Designing a nanobody against a BrnT family toxin

The target is a bacterial toxin of the BrnT family, or possibly one domain of it.

Target sequence: MTPLQLRFVDNAFKHGVTEDEIWEVFLNRNLSCVIVLYRKSGAEKIYNALGASEAGRYLVIGFVKETERTYRVIHANDMKDFERKRFKKLRHKK

The binder is a 114-residue nanobody, starting from: QVQLVESGGGLVQAGGSLRLSCAASGSIGSNYVRGWYRQAPGKQRELVAAINSEVWIRYADSVKGRFTLSRDNAKNTVYLQMNSLKPEDTAVYYCNVKIRRSYWGQGTQVTVSS

Predicted starting complex, target first:
């Protein structure tokens, strides 16, 4: 079984979200993480992972699916108000 | 009520290999994170490797390419294969299962001599 992997561009960390926090969102995704399509540009799809770090920091992680097994993280930020509202709606069962 | 049974630690020369095992007894369900942490004398406990139920696996940078985390669902067991061991890998290794809270093993000593 081949594990899923993250790759990071340098700019992914410019807003003060650490690599550890990003991994926490993806490791715990089946507990609280939601993945949504954010944007299409031609054939490229950009996704957002909405979730929380272990310390409870609400984060939005932007990524592309580089392969079936590798997500390339392109940015990470704290959730804004509209992102929190979306996150709550998408977690409605939870 | 999750009990964790660790095995496989010991003394090994640098460049050698060890395989750690952690069997869980009791139900861990379908939403978990399992893995290994380590603590060297005078240092904080640090993540070595973790796998979730969707097979996302993270390794500490210092062990990438040398350590491999795997699981056997039939035996409810995770394994840490440790190759190319270095003296700086010397630590007590703790097995962990996180469901909503963490459950920990008792720790197993890994000592790598030069």
């Amino acid at each position: 079984m081949t594990p899923l992997q993250l790759r990071f561009v340098d700019n992914a960390f410019k807003h003060g979200v650490t690599e550890d926090e990003i991994w926490e969102v993806f490791l715990n995704r089946n507990l609280s993480c939601v993945i949504v399509l954010y944007r299409k540009s031609g054939a490229e799809k950009i996704y957002n992972a909405l979730g929380a770090s272990e310390a409870g920091r609400y984060l939005v992680i932007g990524f592309v699916k580089e392969t079936e097994r590798t997500y390339r993280v392109i940015h990470a930020n704290d959730m804004k108000d509209f992102e929190r509202k979306r996150f709550k709606k998408l977690r409605h069962k939870k | 009520q999750v009990q964790l049974v660790e095995s496989g630690g010991g003394l090994v020369q640098a460049g050698g290999s060890l395989r750690l095992s952690c069997a869980a007894s009791g139900s861990i369900g379908s939403n978990y994170v399992r893995g290994w942490y380590r603590q060297a004398p005078g240092k904080q406990r640090e993540l070595v490797a973790a796998i979730n139920s969707e097979v996302w696996i993270r390794y500490a940078d210092s062990v990438k390419g040398r350590f491999t985390l795997s699981r056997d669902n039939a035996k409810n067991t995770v394994y840490l294969q440790m190759n190319s061991l270095k003296p700086e890998d010397t630590a007590v290794y703790y097995c962990n299962v996180k469901i909503r809270r963490s459950y920990w093993g008792q720790g197993t000593q890994v000592t790598v001599s030069s």

The site comprises the target's helical stretch from E19 to N28, the following loop, the N-terminus, and E54 and Y71. Numbering is sequential along each chain, with no antibody scheme. All structures and binding changes here are computed, not measured in the lab. Each design alters the binder of the baseline, the best design so far. The starting design has no reliable predicted pose.

1. What happens to binding when the binder carries N to D at position 31 and R to Y at position 58? Prediction: it probably improves greatly. A credible complex appears, with D31 in CDR1 against target N30 and L31, and Y58 in CDR2 against target D20 and W23. An aromatic ring plausibly suits the tryptophan's broad face, though the two substitutions share the credit. This design becomes the baseline.

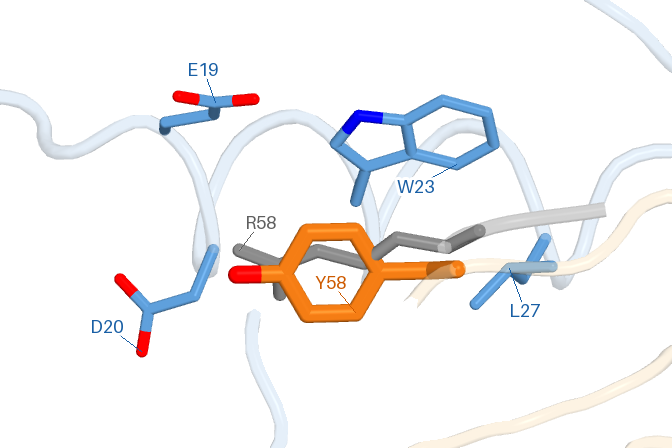
R to Y at position 58 near target E19, D20, W23 and L27, with the old side chain gray, the new one orange and target residues blue. The close-ups each come from a single predicted structure, whose polar contacts are dashed; a bond that most other predictions lack is treated as absent in the text.

2. What is the verdict on Y to F at position 58, K to Q at 98 and S to H at 102? Prediction: strongly detrimental. No dependable pose remains. In the baseline's CDR3, K98 forms a salt bridge with target E54 and S102 hydrogen-bonds to it. Glutamine lacks the charge, histidine is bulkier than serine, and F58 lacks tyrosine's hydroxyl. Any of these could be responsible.

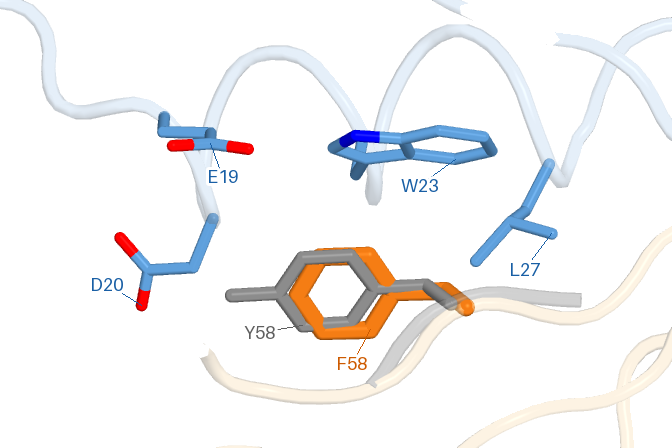
Y to F at position 58, placed on the baseline pose, near target E19, D20, W23 and L27.

3. What do D to N at position 31 and I to T at 57 do to affinity? Prediction: they raise it. The restored N31 rests on target N30 but no longer on L31, while T57 grazes target W23 as isoleucine did. These contacts do not explain the gain, but D31 is evidently unnecessary for the pose. Both substitutions carry forward.

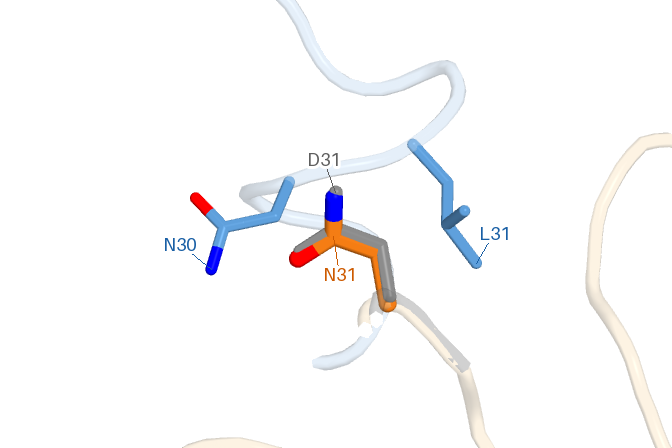
D to N at position 31 beside target N30 and L31.

4. Are Y to L at position 32 and I to Y at 99 likely to hurt the interaction? Prediction: yes, severely. The binder no longer docks convincingly. Y32 in CDR1 and I99 in CDR3 only brush target L31, so lost contact explains little. The larger ring at 99 may crowd that corner or reshape the loops.

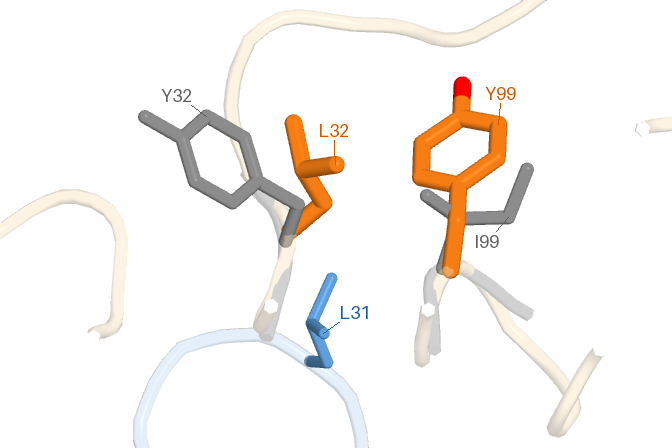
I to Y at position 99 and Y to L at 32 near target L31.

5. How does binding respond to N to Y at position 52 and S to H at 102? Prediction: it probably deteriorates sharply. The pose becomes uncertain. Binder N52, in CDR2, packs against target L27 and hydrogen-bonds to its backbone, a geometry that tyrosine is unlikely to reproduce. The design also replaces S102, which bonds to target E54, so the cause is ambiguous.

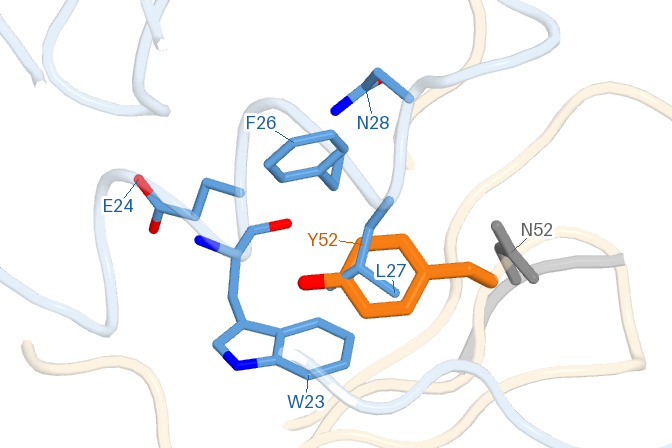
N to Y at position 52, placed on the baseline pose, near target W23, E24, F26, L27 and N28.

6. What is the verdict on Y to N at position 32 and Y to R at 58? Prediction: highly detrimental. No reliable complex forms. Baseline Y58 lies against target E19, D20 and W23, whereas Y32 hardly reaches L31. Arginine might seem suited to two acidic neighbors, yet neither design containing R58 docks convincingly. This suggests that a ring matters more than charge here, although N32 may contribute.

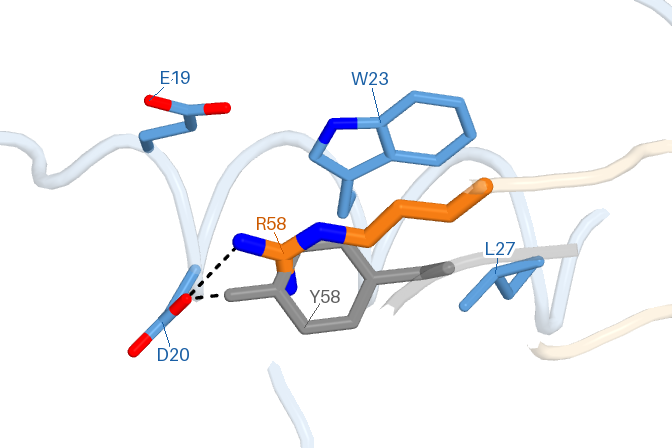
Y to R at position 58 near target E19, D20, W23 and L27.

7. What do V to G at position 55, Y to H at 58 and I to T at 99 do to affinity? Prediction: they raise it. H58 still packs against target E19 and W23 and adds hydrogen bonds to D20 and W23. G55 trades valine's packing on target M1 for light contact with M1 and P3, and T99 still skims L31. Framework L47 now meets target D20, while K98's packing and S102's hydrogen bond with target E54 disappear. Histidine's compact, polar ring is an appealing explanation, but its effect is not isolated. All three substitutions enter the baseline.

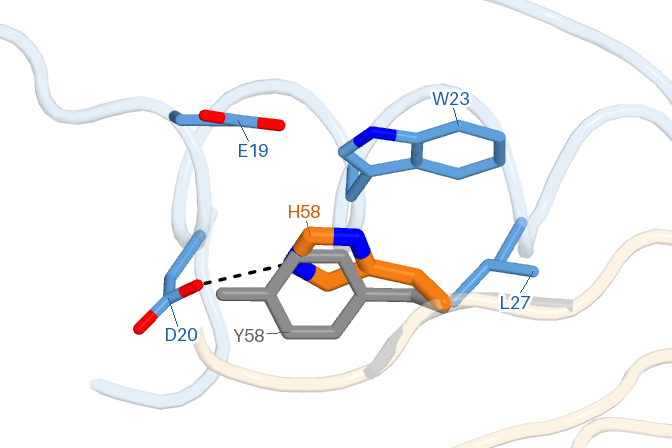
Y to H at position 58 near target E19, D20, W23 and L27.

8. Would V to Q at position 33, G to H at 55 and R to I at 100 harm the interaction? Prediction: yes, badly. The binder loses its defined placement. V33 fits against target L27 and N28, where a longer polar chain may sit poorly, and histidine adds bulk near the target's N-terminus. R100 has no consistent target contact to lose.

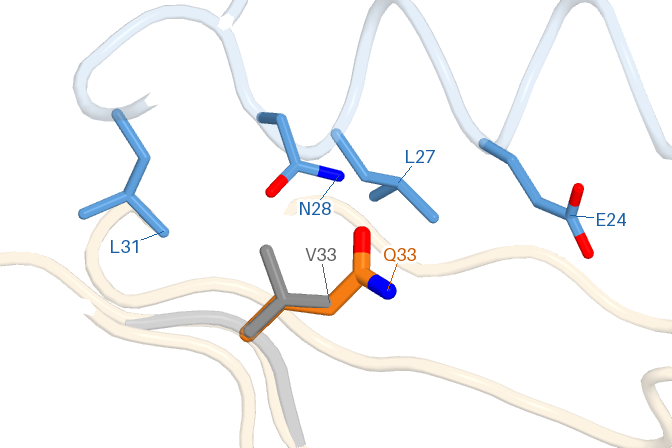
V to Q at position 33, placed on the baseline pose, near target E24, L27, N28 and L31.

9. What happens to binding with N to K at position 52 and G to K at 55? Prediction: it probably deteriorates greatly. No trustworthy pose emerges. Two long, charged chains replace short residues that face target L27, M1 and P3. These largely nonpolar neighbors offer little to offset the charges, and N52's backbone bond is probably forfeited.

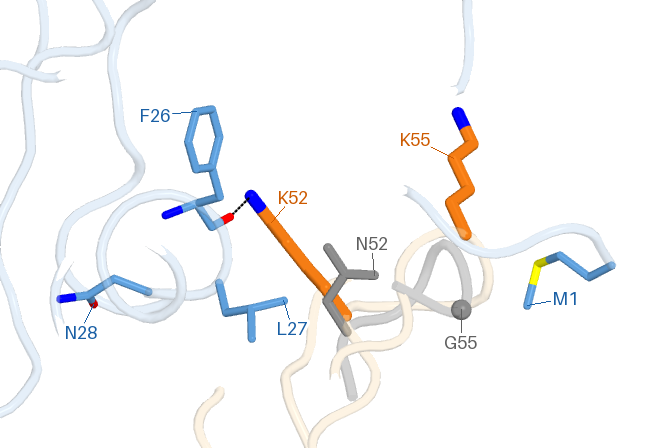
N to K at position 52 and G to K at 55 near target M1, F26, L27 and N28.

10. What is the verdict on E to D at position 54 and T to V at 57? Prediction: roughly neutral. The shorter acid keeps the hydrogen bond from binder E54 to target N30 but loses the salt bridge to R29. V57 grazes target W23 and L27 as threonine does. The bridge thus appears dispensable, and the baseline stands.

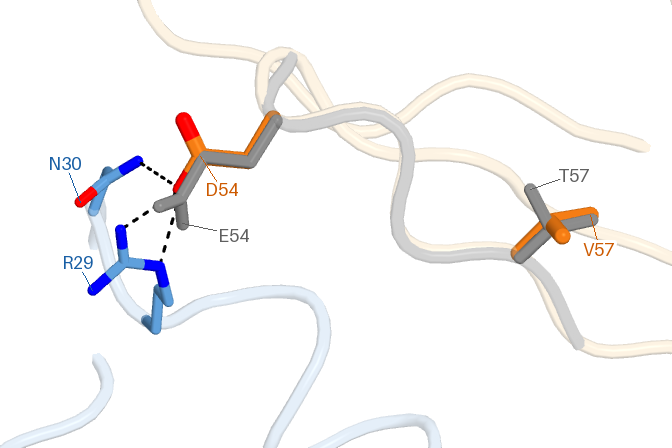
E to D at position 54 and T to V at 57, with target R29 and N30.

11. What do Y to R at position 32 and W to V at 56 do to affinity? Prediction: they lower it steeply. The complex is no longer well defined. W56 in CDR2 spans target L4, F26 and R29, a surface that valine is too small to cover. That seems a likelier cause than losing Y32's faint contact with L31, though the added charge could matter.

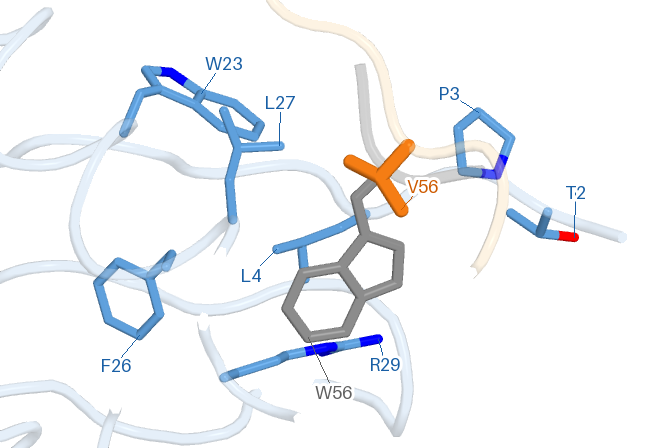
W to V at position 56 near target L4, W23, F26, L27 and R29.

12. Are N to D at position 31 and Y to V at 32 likely to hurt the interaction? Prediction: no, it probably stays about the same. D31 retains target N30 but lets go of L31, which V32 brushes as tyrosine did. Binder K98 regains packing on target E54, and the binder's own E54 loses its bridge to R29. Position 32 apparently needs no ring. The baseline is unchanged.

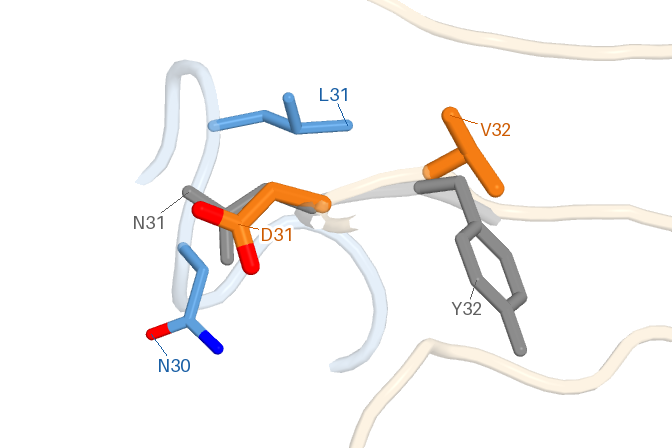
N to D at position 31 and Y to V at 32 beside target N30 and L31.

13. How does binding respond to N to G at position 31 and N to S at 52? Prediction: it probably deteriorates markedly. A pose survives, with thinner contacts. G31 loses target N30 and scarcely reaches L31, while S52 only skims L27 and makes no backbone hydrogen bond. Together with the earlier designs, this suggests that position 52 needs asparagine's particular reach, though G31 may share the blame.

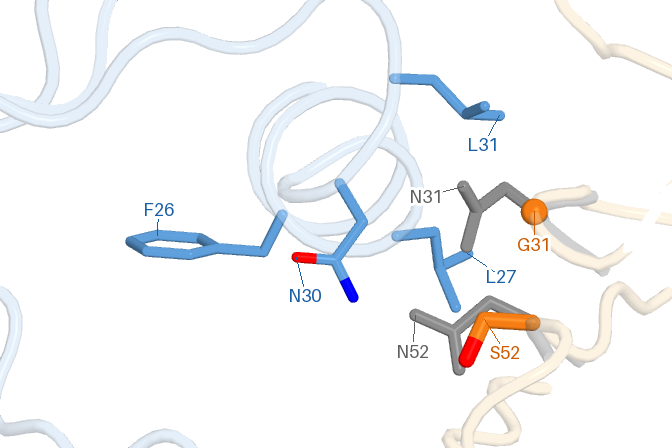
N to S at position 52 and N to G at 31 near target F26, L27, N30 and L31.

14. What is the verdict on N to S at position 31, N to I at 52 and W to M at 56? Prediction: very detrimental. Docking becomes unreliable. Isoleucine's side chain cannot hydrogen-bond to the backbone of target L27, methionine lacks tryptophan's flat surface for L4, F26 and R29, and serine offers N30 and L31 less. The individual costs cannot be separated.

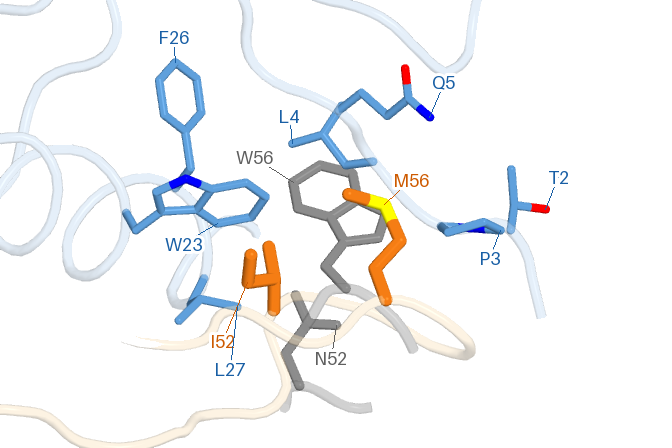
W to M at position 56 and N to I at 52, placed on the baseline pose, near target L4, W23, F26 and L27.

15. What do N to M at position 52 and G to H at 55 do to affinity? Prediction: they lower it greatly. The pose again dissolves. Methionine could pack against target L27 but cannot supply asparagine's backbone bond, and histidine may crowd target M1 and P3. Both positions also change in other poorly performing designs, so either could be the cause.

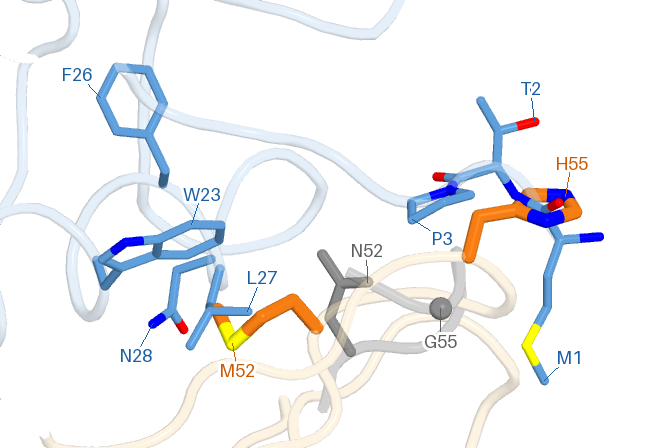
N to M at position 52 and G to H at 55, placed on the baseline pose, near target M1, P3, F26 and L27.

16. Would V to R at position 33 and E to T at 54 harm the interaction? Prediction: yes, they likely hurt it. R33 keeps contact with target L27, hydrogen-bonds to N28 and the E24 backbone, and forms a salt bridge with target E54. Binder K98 gains packing on target N28, and S102 bonds to target E54 again. However, T54 gives up the bonds to target R29 and N30, merely brushing M1 and N30. That loss, or the cost of confining arginine, may outweigh the additions.

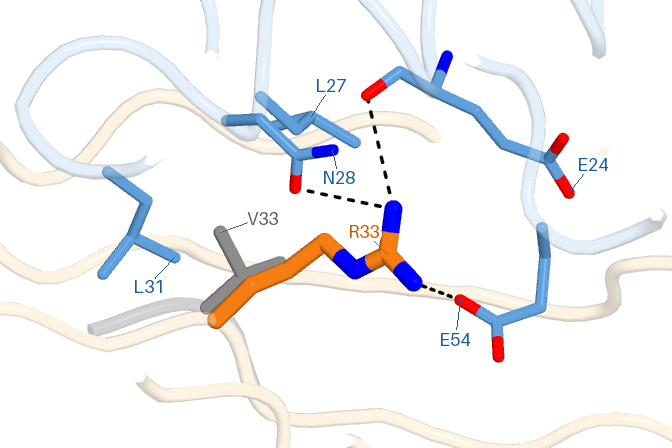
V to R at position 33 near target E24, L27, N28, L31 and E54.

Design 7 is the best overall, with a confident modelled interface and far better predicted binding than the start. Its net substitutions are V to G at position 55, I to T at 57, R to H at 58 and I to T at 99.

Final sequence: QVQLVESGGGLVQAGGSLRLSCAASGSIGSNYVRGWYRQAPGKQRELVAAINSEGWTHYADSVKGRFTLSRDNAKNTVYLQMNSLKPEDTAVYYCNVKTRRSYWGQGTQVTVSS

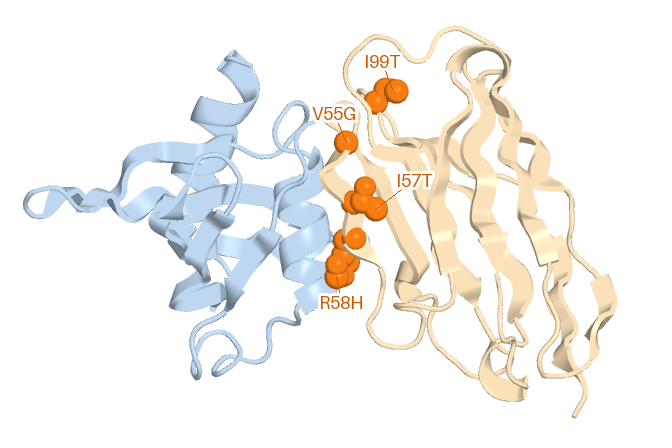
The final complex, with the target pale blue, the binder pale orange and side chains that differ from the start as orange spheres.

For this target, the predictions favor an interface centered on CDR2, with the caveat that every design changes several residues at once. They favor asparagine at 52 for the backbone of target L27, tryptophan at 56 across L4, F26 and R29, and a polar ring at 58, preferably histidine, against E19, D20 and W23. Position 55 does best small and position 54 acidic, within reach of target N30. In CDR1, asparagine or aspartate suits 31, and compact valine suits 33.

Around this core, the favored design meets target E54 with binder R45, K98, Y37 and W104. Binder Y37 also hydrogen-bonds to target E24, L47 packs against D20, and K64 pairs with E19, despite the like charge of binder D61 nearby. Positions 32, 57 and 99 touch lightly and allow some variation. The predictions argue against replacing N52 or W56, putting histidine or lysine at 55, lengthening the side chain at 33, or restoring arginine at 58.